The target was a phage tail assembly chaperone-like domain-containing protein from Pseudomonas.

Target sequence: MNVFFCAETGGFYPGEPYGDAVGKECVELSLETYQTLMHEIEQGKEIKIVDGRPKAFNSVVRPDQLIAFERDWRDSNIRNTEWLVARHREEKDLELAPTLAVEQFSELLSYRQSLRDWPQTKSFPSAELRPIAPFWIAEQPQ

Starting nanobody, numbered sequentially along the chain: QVQLVESGGGLVQAGGSLRLSCAASGSIISKNISGWYRQAPGKQRELVAAISSSGSIYYADSVKGRFTLSRDNAKNTVYLQMNSLKPEDTAVYYCNVNLPGNYWGQGTQVTVSS

Predicted complex (target, then binder):
Amino acid sequence: MNVFFCAETGGFYPGEPYGDAVGKECVELSLETYQTLMHEIEQGKEIKIVDGRPKAFNSVVRPDQLIAFERDWRDSNIRNTEWLVARHREEKDLELAPTLAVEQFSELLSYRQSLRDWPQTKSFPSAELRPIAPFWIAEQPQ
Amino acid sequence: QVQLVESGGGLVQAGGSLRLSCAASGSIISKNISGWYRQAPGKQRELVAAISSSGSIYYADSVKGRFTLSRDNAKNTVYLQMNSLKPEDTAVYYCNVNLPGNYWGQGTQVTVSS
């Protein structure tokens, strides 16, 4: 079985180049090389491209990378709801009837506080246990 | 409105590779968390990989070392390079952008034959 590697896609293509590798430069790997790389991936190594060819390296799986991602997720969701707070405050300053009900604004502030607290909880950094946004936020016109 | 278009799915032999693409309308990929979920028949949708605006990346344990997530901010596109595919990776793969309301693509089928 022929196996092709395409440096531009980073992929392996048994039989022939297909999909995003069509029309791109690929190199044929010996079956022995391919099988060795597949075995090394199964042992937890990662593949990097060195001089246009795939090579396996030890994977550095660091808990701080997961923690950093979850802090970024929290920050993104605080940022993405700031406009709702700003709109509510501006509407009150202009003495307009607020778009959010009192209960909705309270829910919004509580959600944003749970986001601030997220890194301090026992559940952090488990993505499936993140604070849950009020469902009505998605319905808000911007 | 945000629109997300996935491509790159298909049928592949076990051990092979596929590359999924998700092109978004508007310049949202660089400013938000985006990534991929998958759903196999009869199972709940699960997070596969996601990248934050700062470039931090999450991978589910079942795909670490085999899948690589990347993005091209100029093309407003996020990519999932899937190597060493296994039959258990068979699922519909959905692109997601984590805006208020979570935006989803229509899904692209990935089928891995043994």

All structures were computed, and every verdict on binding reflects a predicted score for the interface, not a measurement.

## Step 1: I33V

In the binder's CDR1, Ile33 rested against the target's Phe69, Trp73 and Ser76. With valine there, the modelled interface deteriorated and could no longer be placed reliably, so the starting design remained the running best. Losing a methylene may have loosened the packing in this background.

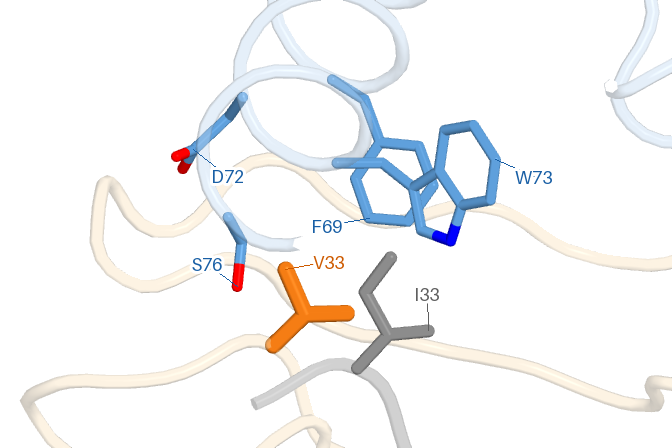
I33V beside target Phe69, Trp73 and Ser76, with the old side chain gray, the new one orange and target residues blue. Only one of the repeated predictions is pictured each time, with dashes for its possible hydrogen bonds; the text goes by what most predictions agree on, which may be fewer bonds.

## Step 2: S52Y/S56V

Both CDR2 serines touched the target's Phe69 and hydrogen-bonded to its Asp72. Replacing them was predicted to impair binding, leaving the docking uncertain. Two small hydroxyl donors had gone at once, so neither substitution could be blamed alone.

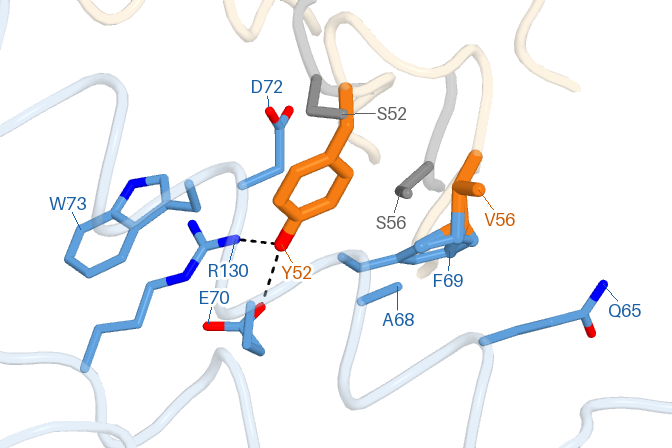
S52Y/S56V near target Ala68, Phe69, Asp72 and Trp73.

## Step 3: P100V

Pro100 in CDR3 lay against the target's Asn80 and Ile137. The valine variant was inferior by the score and had no dependable pose. Valine is also nonpolar, so proline's ring or its restraint on the loop probably mattered.

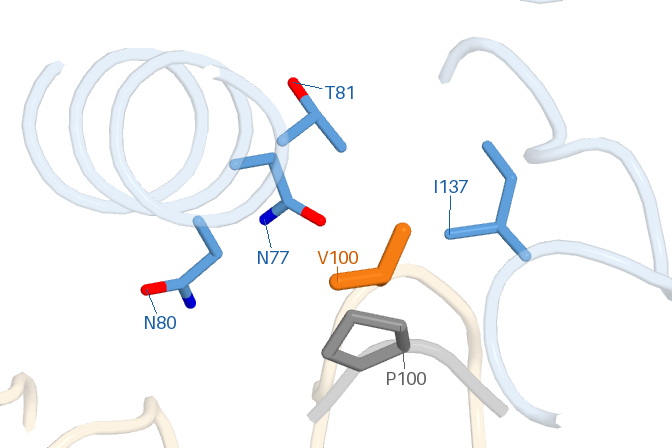
P100V with target Asn80 and Ile137.

## Step 4: G101F

Gly101, next along CDR3, only grazed the target's Ala138. Phenylalanine was predicted to impair binding, and the complex became uncertain. The ring may have been hard to accommodate in the starting arrangement.

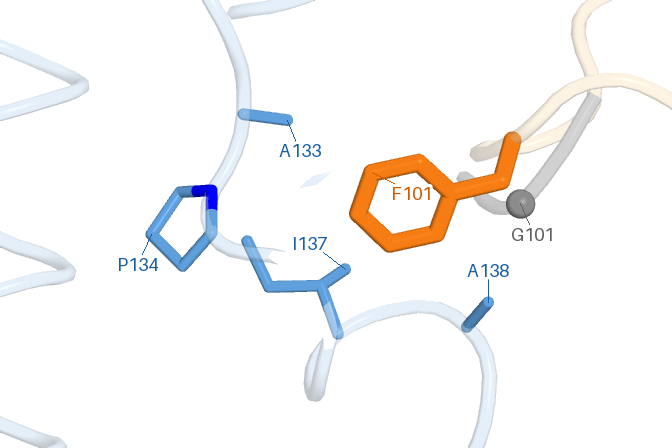
G101F, overlaid on the earlier pose, near target Ile137 and Ala138.

## Step 5: A50I/S52W/L99Q/P100T

In CDR2, Ala50 and Ser52 met the target's Phe69, with Ser52 also bonding to Asp72. In CDR3, Leu99 brushed target Asn80, while Pro100 contacted Asn80 and Ile137. The modelled interface deteriorated, with no trustworthy placement. Crowding around Phe69 and the loss of proline were both plausible causes.

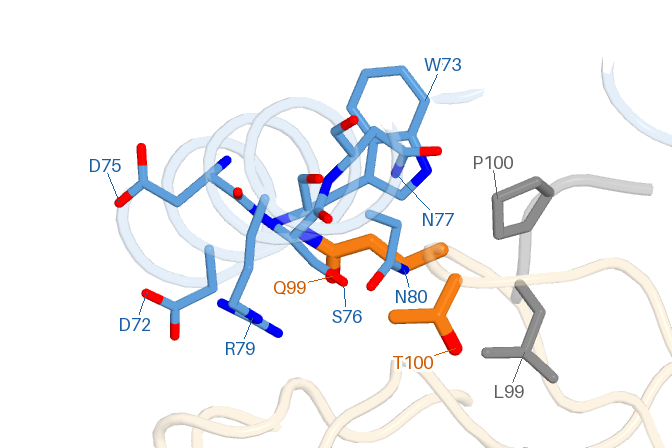
L99Q/P100T, overlaid on the earlier pose, near target Asn77, Arg79 and Asn80.

## Step 6: S54N

Ser54 in CDR2 donated a hydrogen bond to the target's Asp72. Asparagine proved inferior by the score and gave no reliable complex. Its amide can donate too, but perhaps not with suitable geometry.

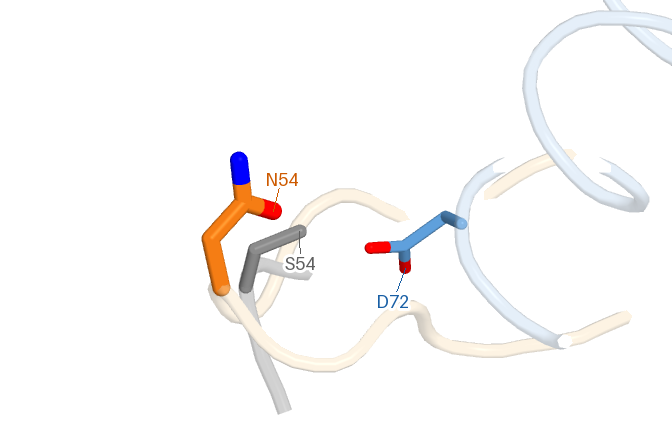
S54N beside target Asp72.

## Step 7: N32P/I51V/S52K/I57L

Asn32 in CDR1 hydrogen-bonded to the target's Asn80 and Ser52 to its Asp72, while Ile51 and Ile57 skimmed its Phe69. The set was predicted to impair binding, and the pose became doubtful. Proline cannot donate a hydrogen bond, and lysine may have been too long for position 52.

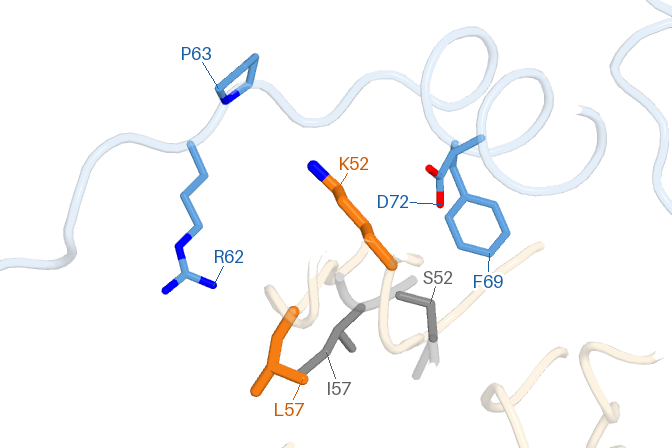
S52K/I57L near target Phe69 and Asp72.

## Step 8: S52E/P100L

Ser52 sat against the target's Phe69 and Asp72, and Pro100 against its Asn80 and Ile137. Substituting both made the modelled interface deteriorate, without a convincing pose. Glutamate could have repelled Asp72, although losing proline might have sufficed.

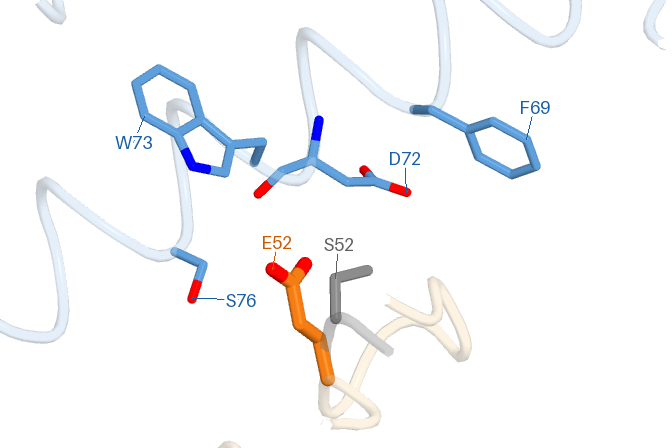
S52E near target Phe69 and Asp72.

## Step 9: I33A/S52N/S54I/I57V

Ile33 covered the target's Phe69, Trp73 and Ser76, both serines bonded to its Asp72, and Ile57 lightly touched Phe69. By the score the variant was inferior, and its position was unresolved. Nonpolar packing and hydrogen bonding had probably suffered together.

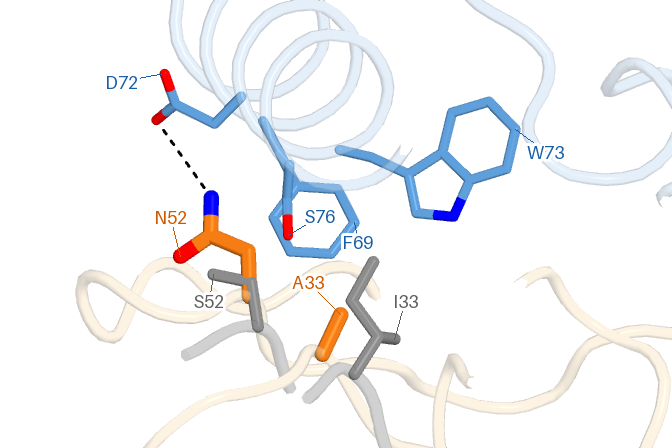
I33A/S52N with target Phe69, Asp72, Trp73 and Ser76.

## Step 10: Y58N/N98S/P100S/G101Q

Tyr58 in CDR2 leaned on the target's Leu66 and Phe69. In CDR3, the Asn98 backbone bonded to target Asn80, Pro100 met Asn80 and Ile137, and Gly101 grazed Ala138. These substitutions were predicted to impair binding and yielded no secure pose, possibly because polar groups replaced packing surfaces. The starting design was still the running best.

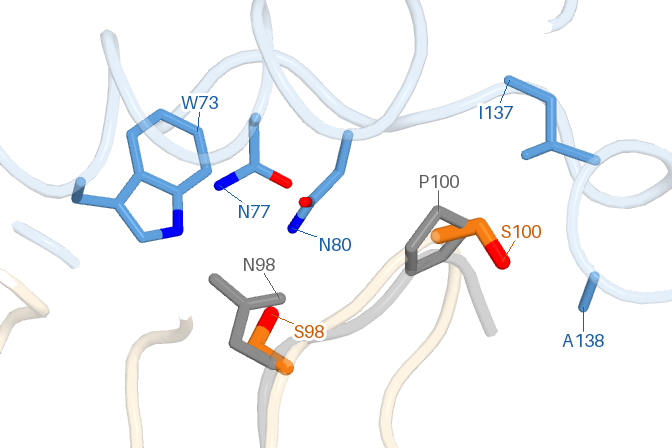
N98S/P100S, overlaid on the earlier pose, near target Trp73, Asn80 and Ile137.

## Step 11: S53P/S56Y

In CDR2, Ser53 scarcely reached the target's Arg79, while Ser56 touched its Phe69 and bonded to Asp72. The modelled interface improved, and the variant became the running best.

Pro53 packed against Asp72, and Tyr56 gave up the serine's bond but spread over target Gln65, Ala68 and Phe69. The binder's Ser54 added a backbone hydrogen bond to Asp72. A stiffer loop and broader coverage of the helix may both have helped.

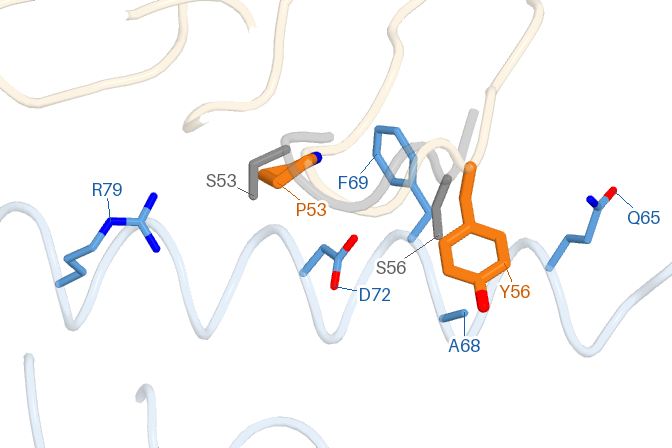
S53P/S56Y with target Gln65, Ala68, Phe69 and Asp72.

## Step 12: S54R

Ser54 now held the target's Asp72 through both side chain and backbone. Arginine was predicted to improve binding and was carried forward.

It kept the backbone bond, packed on Asp72 and formed salt bridges with target Asp72 and Asp75. Complementing this acidic patch apparently outweighed the loss of a salt bridge between framework Arg19 and target Asp20.

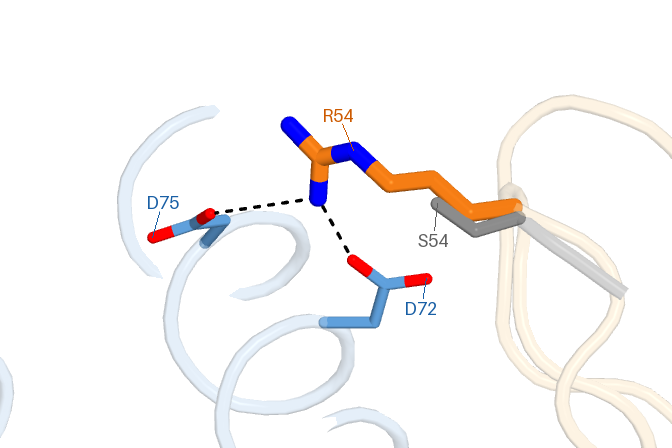
S54R with target Asp72 and Asp75.

## Step 13: I33V/R54K/Y58K/G101F

Ile33 contacted the target's Phe69 and Trp73, Arg54 bridged its two aspartates, Tyr58 touched Phe69, and Gly101 grazed Ala138. The combination was superior by the score and became the running best.

The pose shifted. Val33 kept both aromatic partners, and Lys54 stayed on Asp72 without the salt bridges. Lys58 lay along target Leu66 and Phe69, and Phe101 covered target Ile137 and Ala138. In the framework, Arg19 and Tyr79 gained the target's Tyr18 and Thr68 its Gly11, while Val12, Gly15 and Ser17 lost contacts.

No single substitution could take the credit. I33V and G101F had each fared poorly alone in the starting design, so their effects seemed to depend on their surroundings.

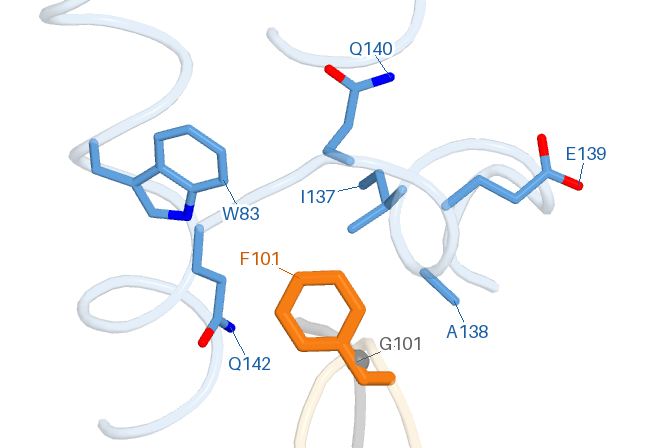
G101F beside target Ile137 and Ala138.

## Step 14: P53S/F101G

Pro53 rested on the target's Asp72, and Phe101 on its Ile137 and Ala138. When both were reverted, the modelled interface deteriorated. Ser53 made a backbone bond to Asp72, but Gly101 only brushed Ala138, so lost packing at either site could have been responsible.

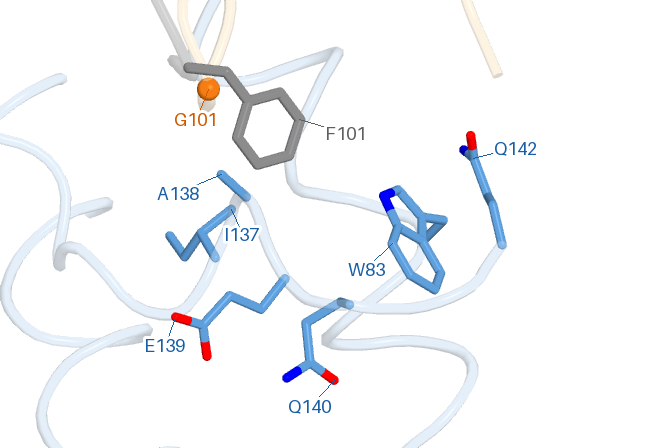
F101G beside target Ile137 and Ala138.

## Step 15: S52T/P53R/N98E/F101Y

Ser52 and Pro53 engaged the target's Asp72, Asn98 skimmed its Trp73 and Asn77, and Phe101 covered its Ile137 and Ala138. Together the substitutions were predicted to impair binding.

Thr52 preserved the serine's contacts. New hydrogen bonds ran from Glu98 to target Trp73 and Asn80, and from Tyr101 to the backbone of target Ala133 and Pro134. However, Arg53 approached the target's like-charged Arg79, and the binder's Val33 left Phe69. Those costs, with the missing proline, may have outweighed the added bonds.

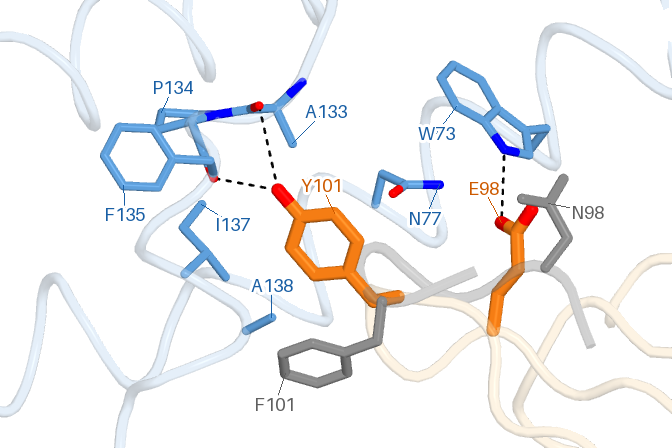
N98E/F101Y with target Trp73, Ala133, Pro134 and Ile137.

## Step 16: P53S

Pro53, packed against the target's Asp72, was reverted on its own. Serine was inferior by the score, despite gaining a backbone bond to Asp72. This isolated a benefit of proline, probably from packing or loop rigidity, and meant that step 14 could not establish Phe101's contribution.

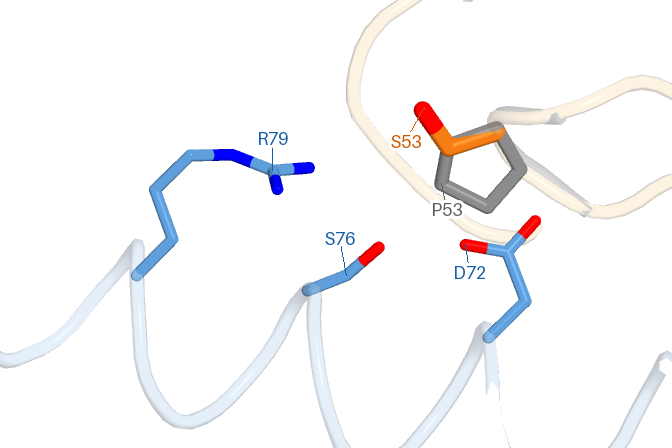
P53S, with the old binder overlaid on the new pose, near target Asp72, Ser76 and Arg79.

## Step 17: S52G/Y103R

Ser52 still touched the target's Phe69 and bonded to its Asp72, whereas Tyr103 in CDR3 had no consistent partner. The modelled interface deteriorated sharply.

Gly52 hardly reached either residue, and Arg103 found no steady contact. The binder's Pro53 moved from Asp72 to target Ser76, and Lys54 gained a salt bridge with target Asp75. Losing the serine was the likelier cause, though an indirect effect of Arg103 remained possible.

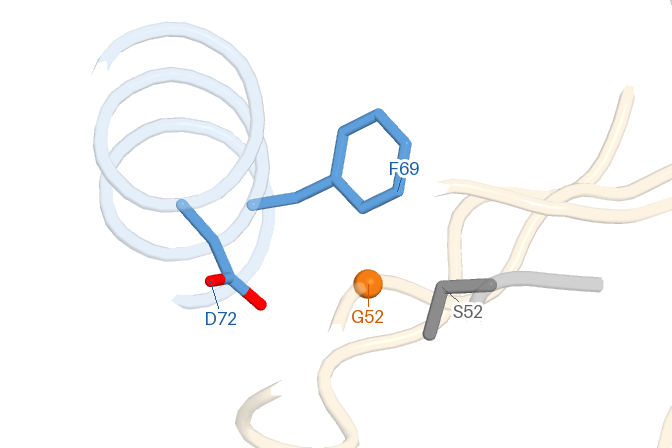
S52G with target Phe69 and Asp72.

## Step 18: K54R/Y56S/N98W/F101L

Lys54 held the target's Asp72, Tyr56 covered its Ala68 and Phe69, Asn98 brushed Trp73 and Asn77, and Phe101 lay on Ile137 and Ala138. This set was predicted to impair binding severely, and no credible pose remained. Arginine had served well at position 54 earlier, so suspicion fell on the two lost rings or the bulky tryptophan.

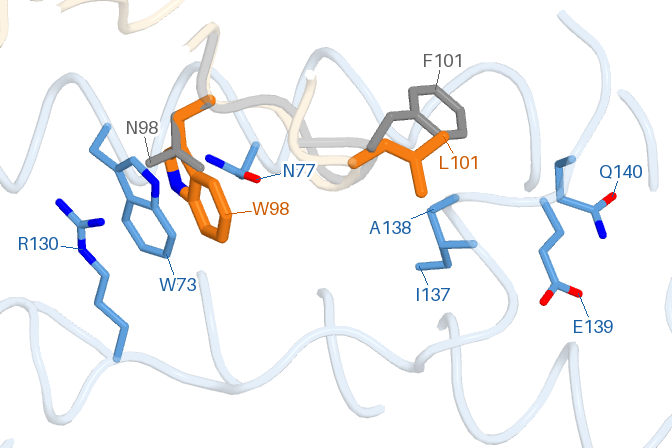
N98W/F101L, overlaid on the earlier pose, near target Trp73, Asn77, Ile137 and Ala138.

## What the target wanted

The best design came from step 13 and differed from the start by I33V/S53P/S54K/S56Y/Y58K/G101F. It was far superior by the score, with a confidently predicted interface.

Final sequence: QVQLVESGGGLVQAGGSLRLSCAASGSIISKNVSGWYRQAPGKQRELVAAISPKGYIKYADSVKGRFTLSRDNAKNTVYLQMNSLKPEDTAVYYCNVNLPFNYWGQGTQVTVSS

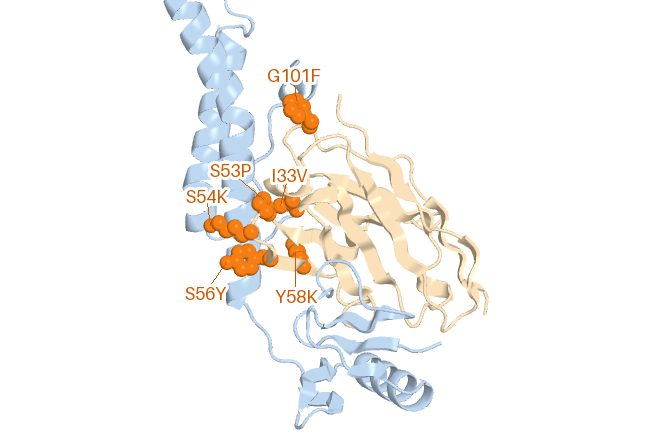
The final complex, with the target pale blue, the binder pale orange and side chains that differ from the start as orange spheres.

The predictions favored a binder that enclosed the target's Phe69 and Asp72. Around Phe69 this meant a branched nonpolar residue at 33, alanine at 50, tyrosine at 56 and a long side chain at 58. At Asp72 it meant a small hydroxyl donor at 52, proline at 53 and a basic residue at 54. Proline at 53 and arginine at 54 had support from single substitutions, whereas lysine was only tested in combination.

Further along, the binder's Asn32 and Pro100 held target Asn80, and Phe101 covered target Ile137 and Ala138 in the final background. The framework also contributed, with Arg19, Tyr79 and Gln81 against target Tyr18, and Lys86 paired with target Glu42.

The predictions disfavored every variant that replaced Pro100 or Ser52, although Ser52 was never changed alone. They also argued against giving up Pro53, placing positive charge near the target's Arg79, or counting on extra hydrogen bonds to make up for lost packing.